A lone arginine stood out in the site, on a stretch of strand leading into a run of acidic and small hydrophobic residues. It belonged to the target, a PRC-barrel domain-containing protein from Ermolyevavirinae, and the binder was an antibody Fv. Every structure here was predicted, and every effect comes from a computed assessment of the interface, not from measurement.

Target sequence: MNKFKCVASSIRPDRNGNAFTLESIKKFENLEKPILVNYDQSRVVGRVTDAEVVDGKLIVSGELVVDITDLFVAPSFRSIDAYVEPDSDTLVHTNIEVMSYGLTTSHSDYEATPVEFLKED

Starting Fv: VH: QVQLVQSGAEVKKPGSSVKVSCKASGYIFINYGISWVRQAPGQGLEYLGYIQADDGKTNYNEKFKGRVTITADKSTSTAYMELSSLRSEDTAVYYCARLQVVNDRLYNMDVWGQGTMVTVSS VL: DVVMTQSPLSLPVTLGQPASISCRSSQSLVNKRGLTMLNWFQQRPGQSPRRLIYKASSRVSGVPDRFSGSGSGTDFTLKISRVEAEDVGVYYCMQLLQLQITFGQGTKLEIK

Predicted starting complex, target first:
Amino acid sequence: MNKFKCVASSIRPDRNGNAFTLESIKKFENLEKPILVNYDQSRVVGRVTDAEVVDGKLIVSGELVVDITDLFVAPSFRSIDAYVEPDSDTLVHTNIEVMSYGLTTSHSDYEATPVEFLKED
Amino acid sequence: QVQLVQSGAEVKKPGSSVKVSCKASGYIFINYGISWVRQAPGQGLEYLGYIQADDGKTNYNEKFKGRVTITADKSTSTAYMELSSLRSEDTAVYYCARLQVVNDRLYNMDVWGQGTMVTVSS
Amino acid sequence: DVVMTQSPLSLPVTLGQPASISCRSSQSLVNKRGLTMLNWFQQRPGQSPRRLIYKASSRVSGVPDRFSGSGSGTDFTLKISRVEAEDVGVYYCMQLLQLQITFGQGTKLEIK
Repeated sequence: MNKFKCVASSIRPDRNGNAFTLESIKKFENLEKPILVNYDQSRVVGRVTDAEVVDGKLIVSGELVVDITDLFVAPSFRSIDAYVEPDSDTLVHTNIEVMSYGLTTSHSDYEATPVEFLKED
Repeated sequence: QVQLVQSGAEVKKPGSSVKVSCKASGYIFINYGISWVRQAPGQGLEYLGYIQADDGKTNYNEKFKGRVTITADKSTSTAYMELSSLRSEDTAVYYCARLQVVNDRLYNMDVWGQGTMVTVSS
Repeated sequence: DVVMTQSPLSLPVTLGQPASISCRSSQSLVNKRGLTMLNWFQQRPGQSPRRLIYKASSRVSGVPDRFSGSGSGTDFTLKISRVEAEDVGVYYCMQLLQLQITFGQGTKLEIK
């Protein structure tokens, strides 16, 4: 198992026109969730063991069975409520249900960083 | 990059069924829905229905109720549309399009598949 | 169901000249939050539809600024300030107010 840390998401509108309110993104805090390969929801390749929102960024750490660089950990959620920003097509999610994370090359969040593997703990 | 790739063209006989696939890539499939829209030759766009990928909840156009079934496979990030009891007037290009659903509110239709020609003839 | 009616259904235009397409809905498309749930799509020959305008007047990123949308309530207009050869295709309005999504009949834009 390879320990990692990264920025998974943020309150900044993403490339798909989605954003979280601070209240909604904080729903990821203190939850341990599986990390799934890409779009295959049955394939677990790690876990997020710690999640914290700092300065509007969702910072996650945990363990992965792979050590491949240039990958992202992206949150998976169901939106319960949202509004559309007046001057864009951005959908701002105000209430969500946290589901899991995905390991992906296709990050949508502008603040997301690639997984950084930690050598020592 | 967000992409929807559909299965290839089909030729079918009246009374049979067709199942068109729509494979999603470049985004988290279960965060969105997939809608289906068709277009008969030389005609306009016609909505068939949608599916929310996370729980399989569907909504269908009443015109097609009982003939259309929309499903999704989360493990392959693929949606399917099956149309049964085919008639010649079902000859059309069938499109999938990504849809955002929040409760009962619909947003977008921002990404479309390339279309699948279904021809119904004897 | 919300009925969407476009006019004209065929629109021959000289290159470089403006074009205007009307869309009328059978009921107001303004939702409870005050948003107008009206999109415009372009379908070039042999291609999938492409979204141009959302919320009646907001242009999708990457769509040329010669395209604009206006209107509210039940009466909407898509305008092209200067038609280019690449604008040939069929244009559709679509409502998202109700789950039963409906489209206008389409307006075929051609270069004369």

Numbering runs sequentially along each chain. Binder residues carry VH or VL, and unprefixed residues belong to the target.

At the start, that arginine, R78, paired with VH D54 and VH D55 in CDR-H2. CDR-H3 lay along S79 to V84 and also reached L91, N16 and N18. CDR-H1 met A74, F77 and N18, while VL covered the acidic loop from E85 to D89. Each step below was made on the best design so far, the baseline, and compared with it.

Step 1 combined VH N31Y in CDR-H1 with VH R98D in CDR-H3 and was predicted to diminish binding sharply. The asparagine had rested on F77 and hydrogen-bonded to its backbone, and the arginine had bonded to N16. The variant could not be placed reliably on the target. A bulky ring at a backbone contact or the charge reversal could have been responsible, and neither mutation was kept.

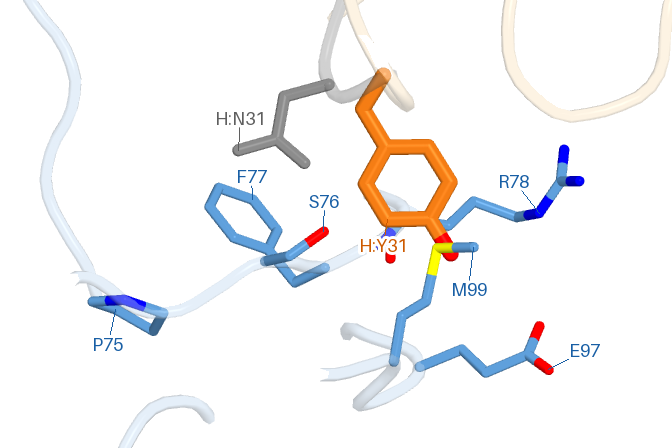
VH N31Y overlaid on the baseline pose near S76, F77 and R78, with the old side chain gray, the new one orange and target residues blue. Throughout, dashed lines are the polar contacts of just the one model drawn; the description keeps to bonds found in a majority of the models.

In step 2, VH N31Q was predicted to boost binding. Glutamine preserved both the packing on F77 and the bond to its backbone, and it also lay against S76. The extra methylene probably let the same amide chemistry cover more of the strand. This became the baseline.

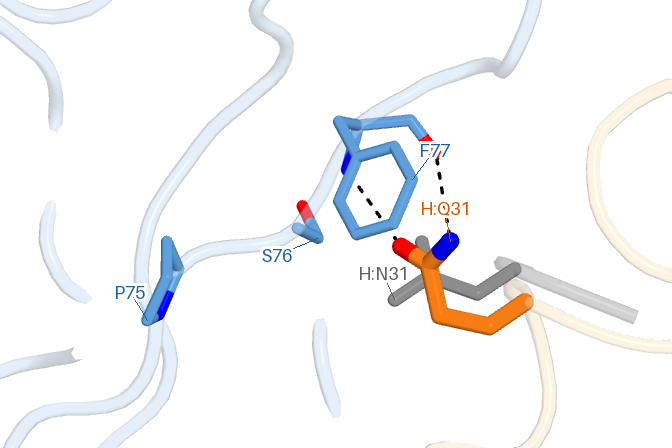
VH N31Q beside P75, S76 and F77.

Step 3 paired VH Q31W with VH D55F, and predicted binding fell steeply. The F77 backbone bond and the aspartate's salt bridge to R78 disappeared as the Fv settled into a different pose, with the tryptophan on I11, R12 and P13 and the phenylalanine on Y110. Those hydrophobic contacts apparently made a poor substitute for the original fit, so the baseline stood.

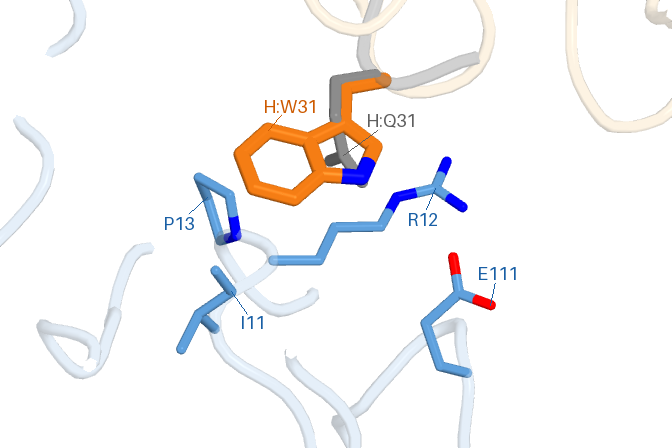
VH Q31W near I11, R12 and P13, with the baseline binder overlaid on the variant's pose.

VH R105Y, in CDR-H3, left predicted binding essentially unchanged in step 4. The arginine had formed a salt bridge with D81, whereas the tyrosine found no lasting partner. Elsewhere, VL R33 gained a hydrogen bond to the A82 backbone, and the backbone of VH S75 lost its bond to N38. The salt bridge seemed dispensable, or at least compensated for, but the mutation was not carried forward.

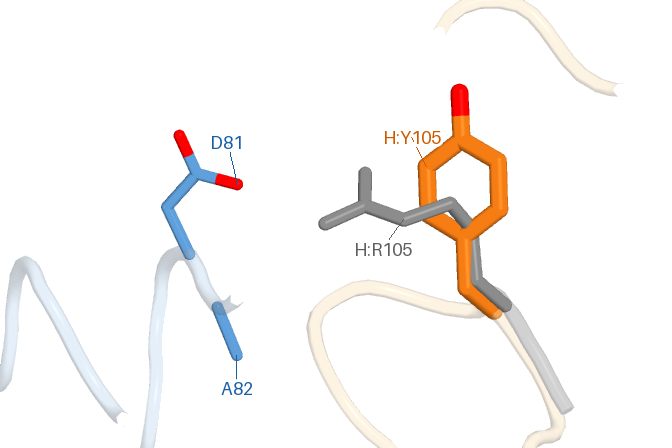
VH R105Y next to D81 and A82.

Step 5, VH V102H in the same loop, was predicted to diminish binding greatly. Valine had sat against S79, D81 and A82, and with histidine no dependable pose emerged. A small branched side chain suits a close approach to a strand, and the larger, more polar ring probably could not fit there.

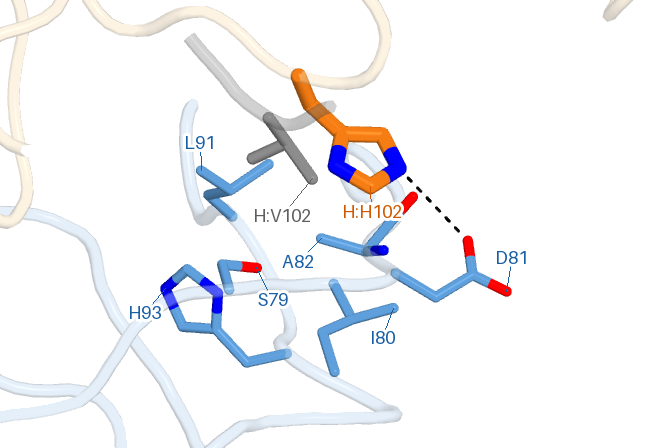
VH V102H among S79, I80, D81 and A82.

Step 6 brought together VH R98S and VH Y107F, both in CDR-H3, with a large predicted loss of binding. In the baseline, the arginine bonded to N16 and the tyrosine lay over V84 and L91; the variant's placement was too uncertain to read. Phenylalanine could in principle keep that packing, while serine would hardly reach N16. That made the arginine the likelier cause, especially after step 1, but the missing tyrosine hydroxyl could not be excluded.

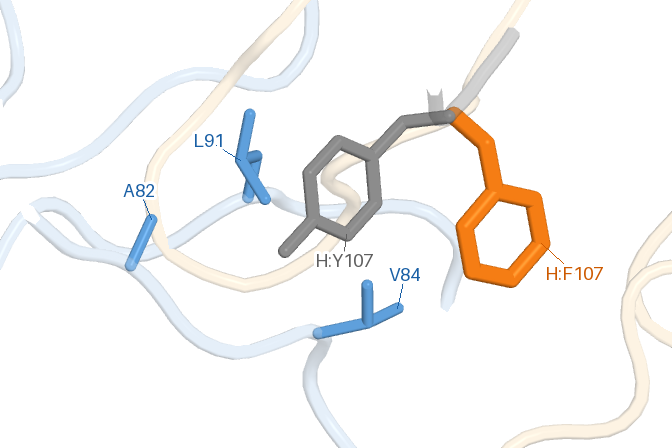
VH Y107F overlaid on the baseline pose by A82, V84 and L91.

Together, VH Q31W and VH R105H were predicted to diminish binding severely in step 7. They replaced the glutamine on S76 and F77 and the arginine paired with D81, and no trustworthy pose resulted. Since the arginine had been replaceable in step 4, suspicion fell on the tryptophan. Every variant with an aromatic at VH 31 had fared badly, though each also carried a second mutation.

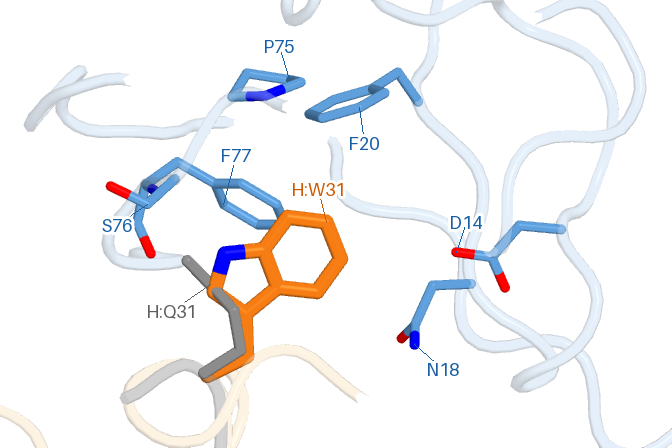
VH Q31W overlaid on the baseline pose near N18, F20, S76 and F77.

In step 8, VH Y32N in CDR-H1 caused a large drop in predicted binding. Tyrosine had hydrogen-bonded to N18, but asparagine made no persistent contact, and the bonds from VH R98 to N16 and VH S75 to N38 went too. Asparagine was presumably too short, and the ring may also have braced its neighbours.

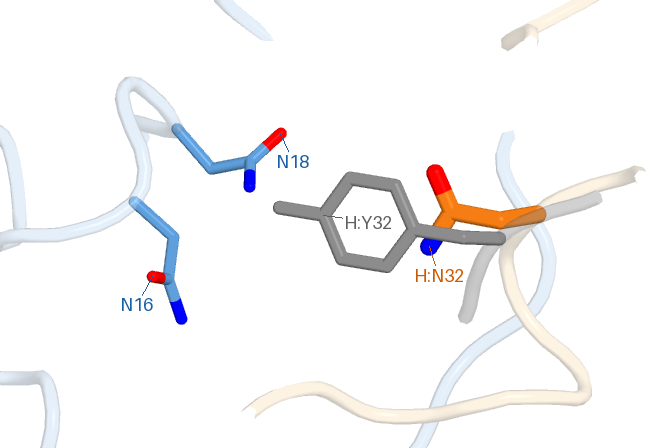
VH Y32N with N16 and N18.

Step 9 tried VH V102L, which was predicted to diminish binding drastically. Valine's seat on S79, D81 and A82 again gave way to a complex that could not be modelled with confidence. Because leucine is hydrophobic too, polarity alone could not explain both substitutions here. Size and shape were the more likely constraint.

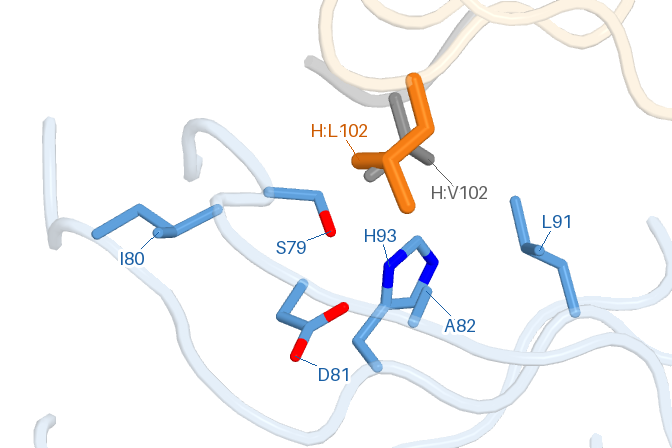
VH V102L among S79, I80, D81 and A82.

With VH I28F in CDR-H1, step 10 was predicted to diminish binding. The isoleucine by then rested on Y39, and phenylalanine kept that contact while spreading onto A74, P75, S76 and the target's G102. The contacts did not explain the loss, but touching more surface was evidently not enough. Isoleucine stayed.

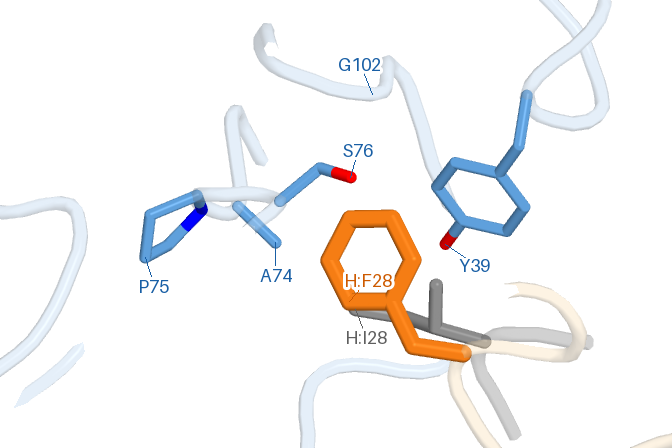
VH I28F with Y39, A74, P75, S76 and the target's G102.

Step 11 introduced VL L35Q in CDR-L1 and gave a predicted boost in binding. Leucine had simply leaned on V84, whereas glutamine hydrogen-bonded to its backbone. VH V102 also picked up I80, although VL R33 gave up its salt bridge to D81. An accessible backbone group at the end of a strand plausibly suited an amide better than a hydrocarbon. The mutation joined VH N31Q in the baseline.

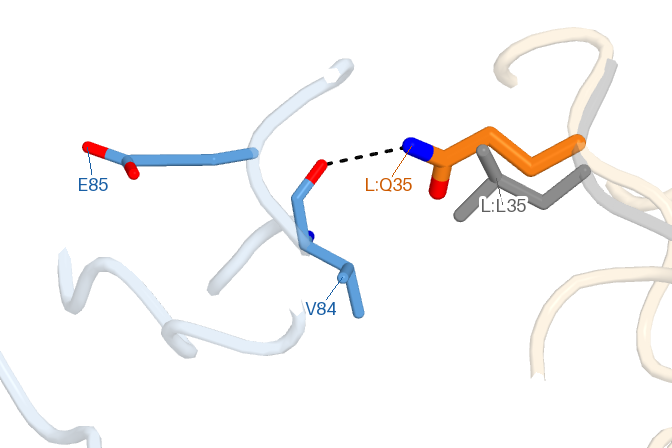
VL L35Q beside V84 and E85.

VL R33Y in CDR-L1 and VL Y54E in the framework, made together in step 12, were predicted to diminish binding. The new tyrosine lay on Y83 just as the arginine had. VL Y54 had covered S88 and D89 and bonded to their backbones, and glutamate instead put a negative charge beside D89. The salt bridge from VL R51 to D89 and the bond from VL K55 to the P86 backbone were lost as well. Repulsion was the natural reading, although the glutamate was never tested alone.

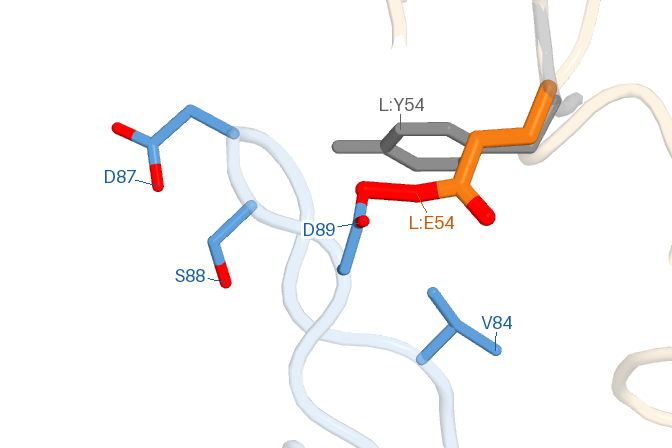
VL Y54E near D87, S88 and D89.

Step 13, VL Y54K, made no appreciable difference to predicted binding. Lysine traded the tyrosine's backbone bonds for a salt bridge to D89, and VL K55 also paired with that aspartate. However, VH lost its bonds to N16 and N38 and its contact with I80. The loop therefore seemed to tolerate positive charge, with gains and losses roughly cancelling, and the baseline kept its tyrosine.

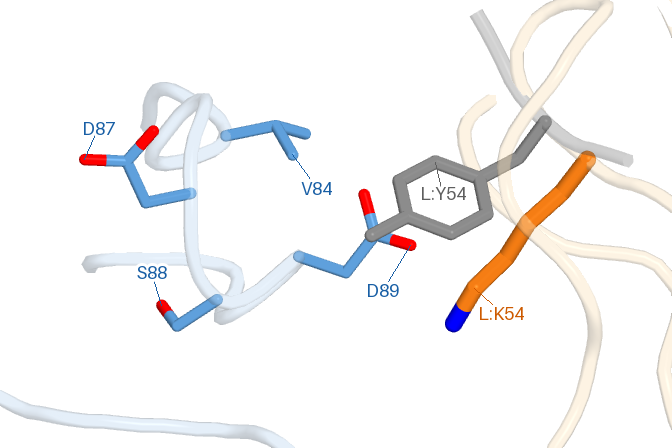
VL Y54K near D87, S88 and D89.

In step 14, VH D55N left predicted binding about level. The neutral amide lost the salt bridge to R78 and found nothing stable in its place, while VH I30 came off Y39 and VH S75 off N38. Neighbouring VH D54 probably sufficed to satisfy the arginine. The mutation was not adopted.

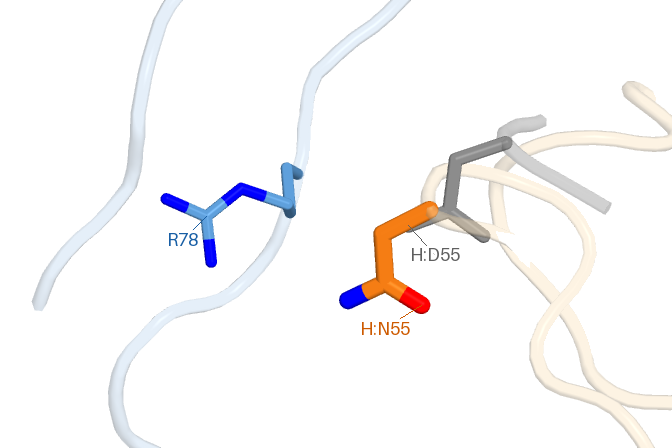
VH D55N with R78.

Step 15 combined VH G33A in CDR-H1 with VL S58G in CDR-L2 and was predicted to boost binding. Neither position held a consistent contact with the target before or after, but VH N108 in CDR-H3 gained a hydrogen bond to the D89 backbone. Removing one glycine and adding another may have adjusted how the loops sat. The effect appeared indirect and could not be assigned to either mutation, and both were kept.

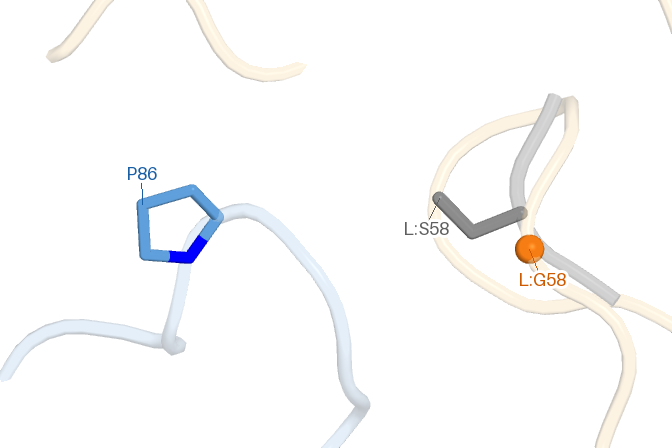
VL S58G with P86.

The best design thus carried VH N31Q, VH G33A, VL L35Q and VL S58G. Its interface was modelled with confidence, and it was predicted to bind far better than the starting Fv.

Final Fv: VH: QVQLVQSGAEVKKPGSSVKVSCKASGYIFIQYAISWVRQAPGQGLEYLGYIQADDGKTNYNEKFKGRVTITADKSTSTAYMELSSLRSEDTAVYYCARLQVVNDRLYNMDVWGQGTMVTVSS VL: DVVMTQSPLSLPVTLGQPASISCRSSQSLVNKRGQTMLNWFQQRPGQSPRRLIYKASGRVSGVPDRFSGSGSGTDFTLKISRVEAEDVGVYYCMQLLQLQITFGQGTKLEIK

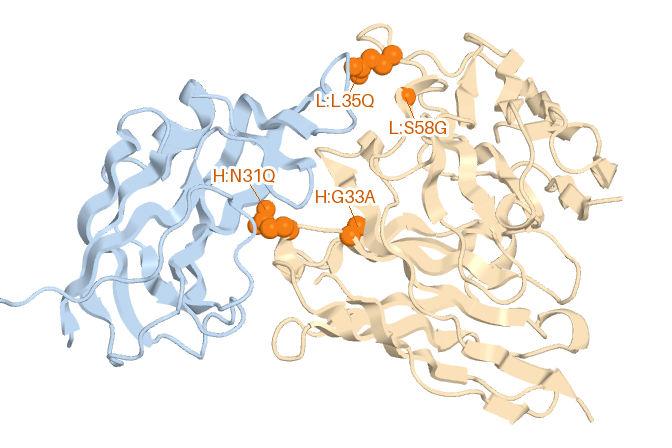
The whole final complex, with the target pale blue, the binder pale orange and side chains that differ from the start as orange spheres.

Overall, the predictions favored a binder that hydrogen-bonded to the target's backbone from F77 through D89. Glutamine served at VH 31 against F77 and at VL 35 against V84, supported by VH Y107 at A82, VL K55 along the acidic loop and VH N108 at D89. The favored packing came from a compact valine at VH 102, isoleucine at VH 28 and the ring of VH Y107 over V84 and L91. N16 and N18 were best served by polar side chains with reach, namely VH Y32, VH R98 and VH Q100, though only the tyrosine was tested alone.

For charge, the favored design kept an acid at VH 54 facing R78 and a base at VL 51 facing D89, while the salt bridges from VH D55 and VH R105 each looked expendable. The predictions argued against enlarging VH 102 or VH 28 and against shortening VH 32. Less firmly, because those mutations came in pairs, they also disfavored aromatics at VH 31, removing VH R98 and placing an acid beside D89.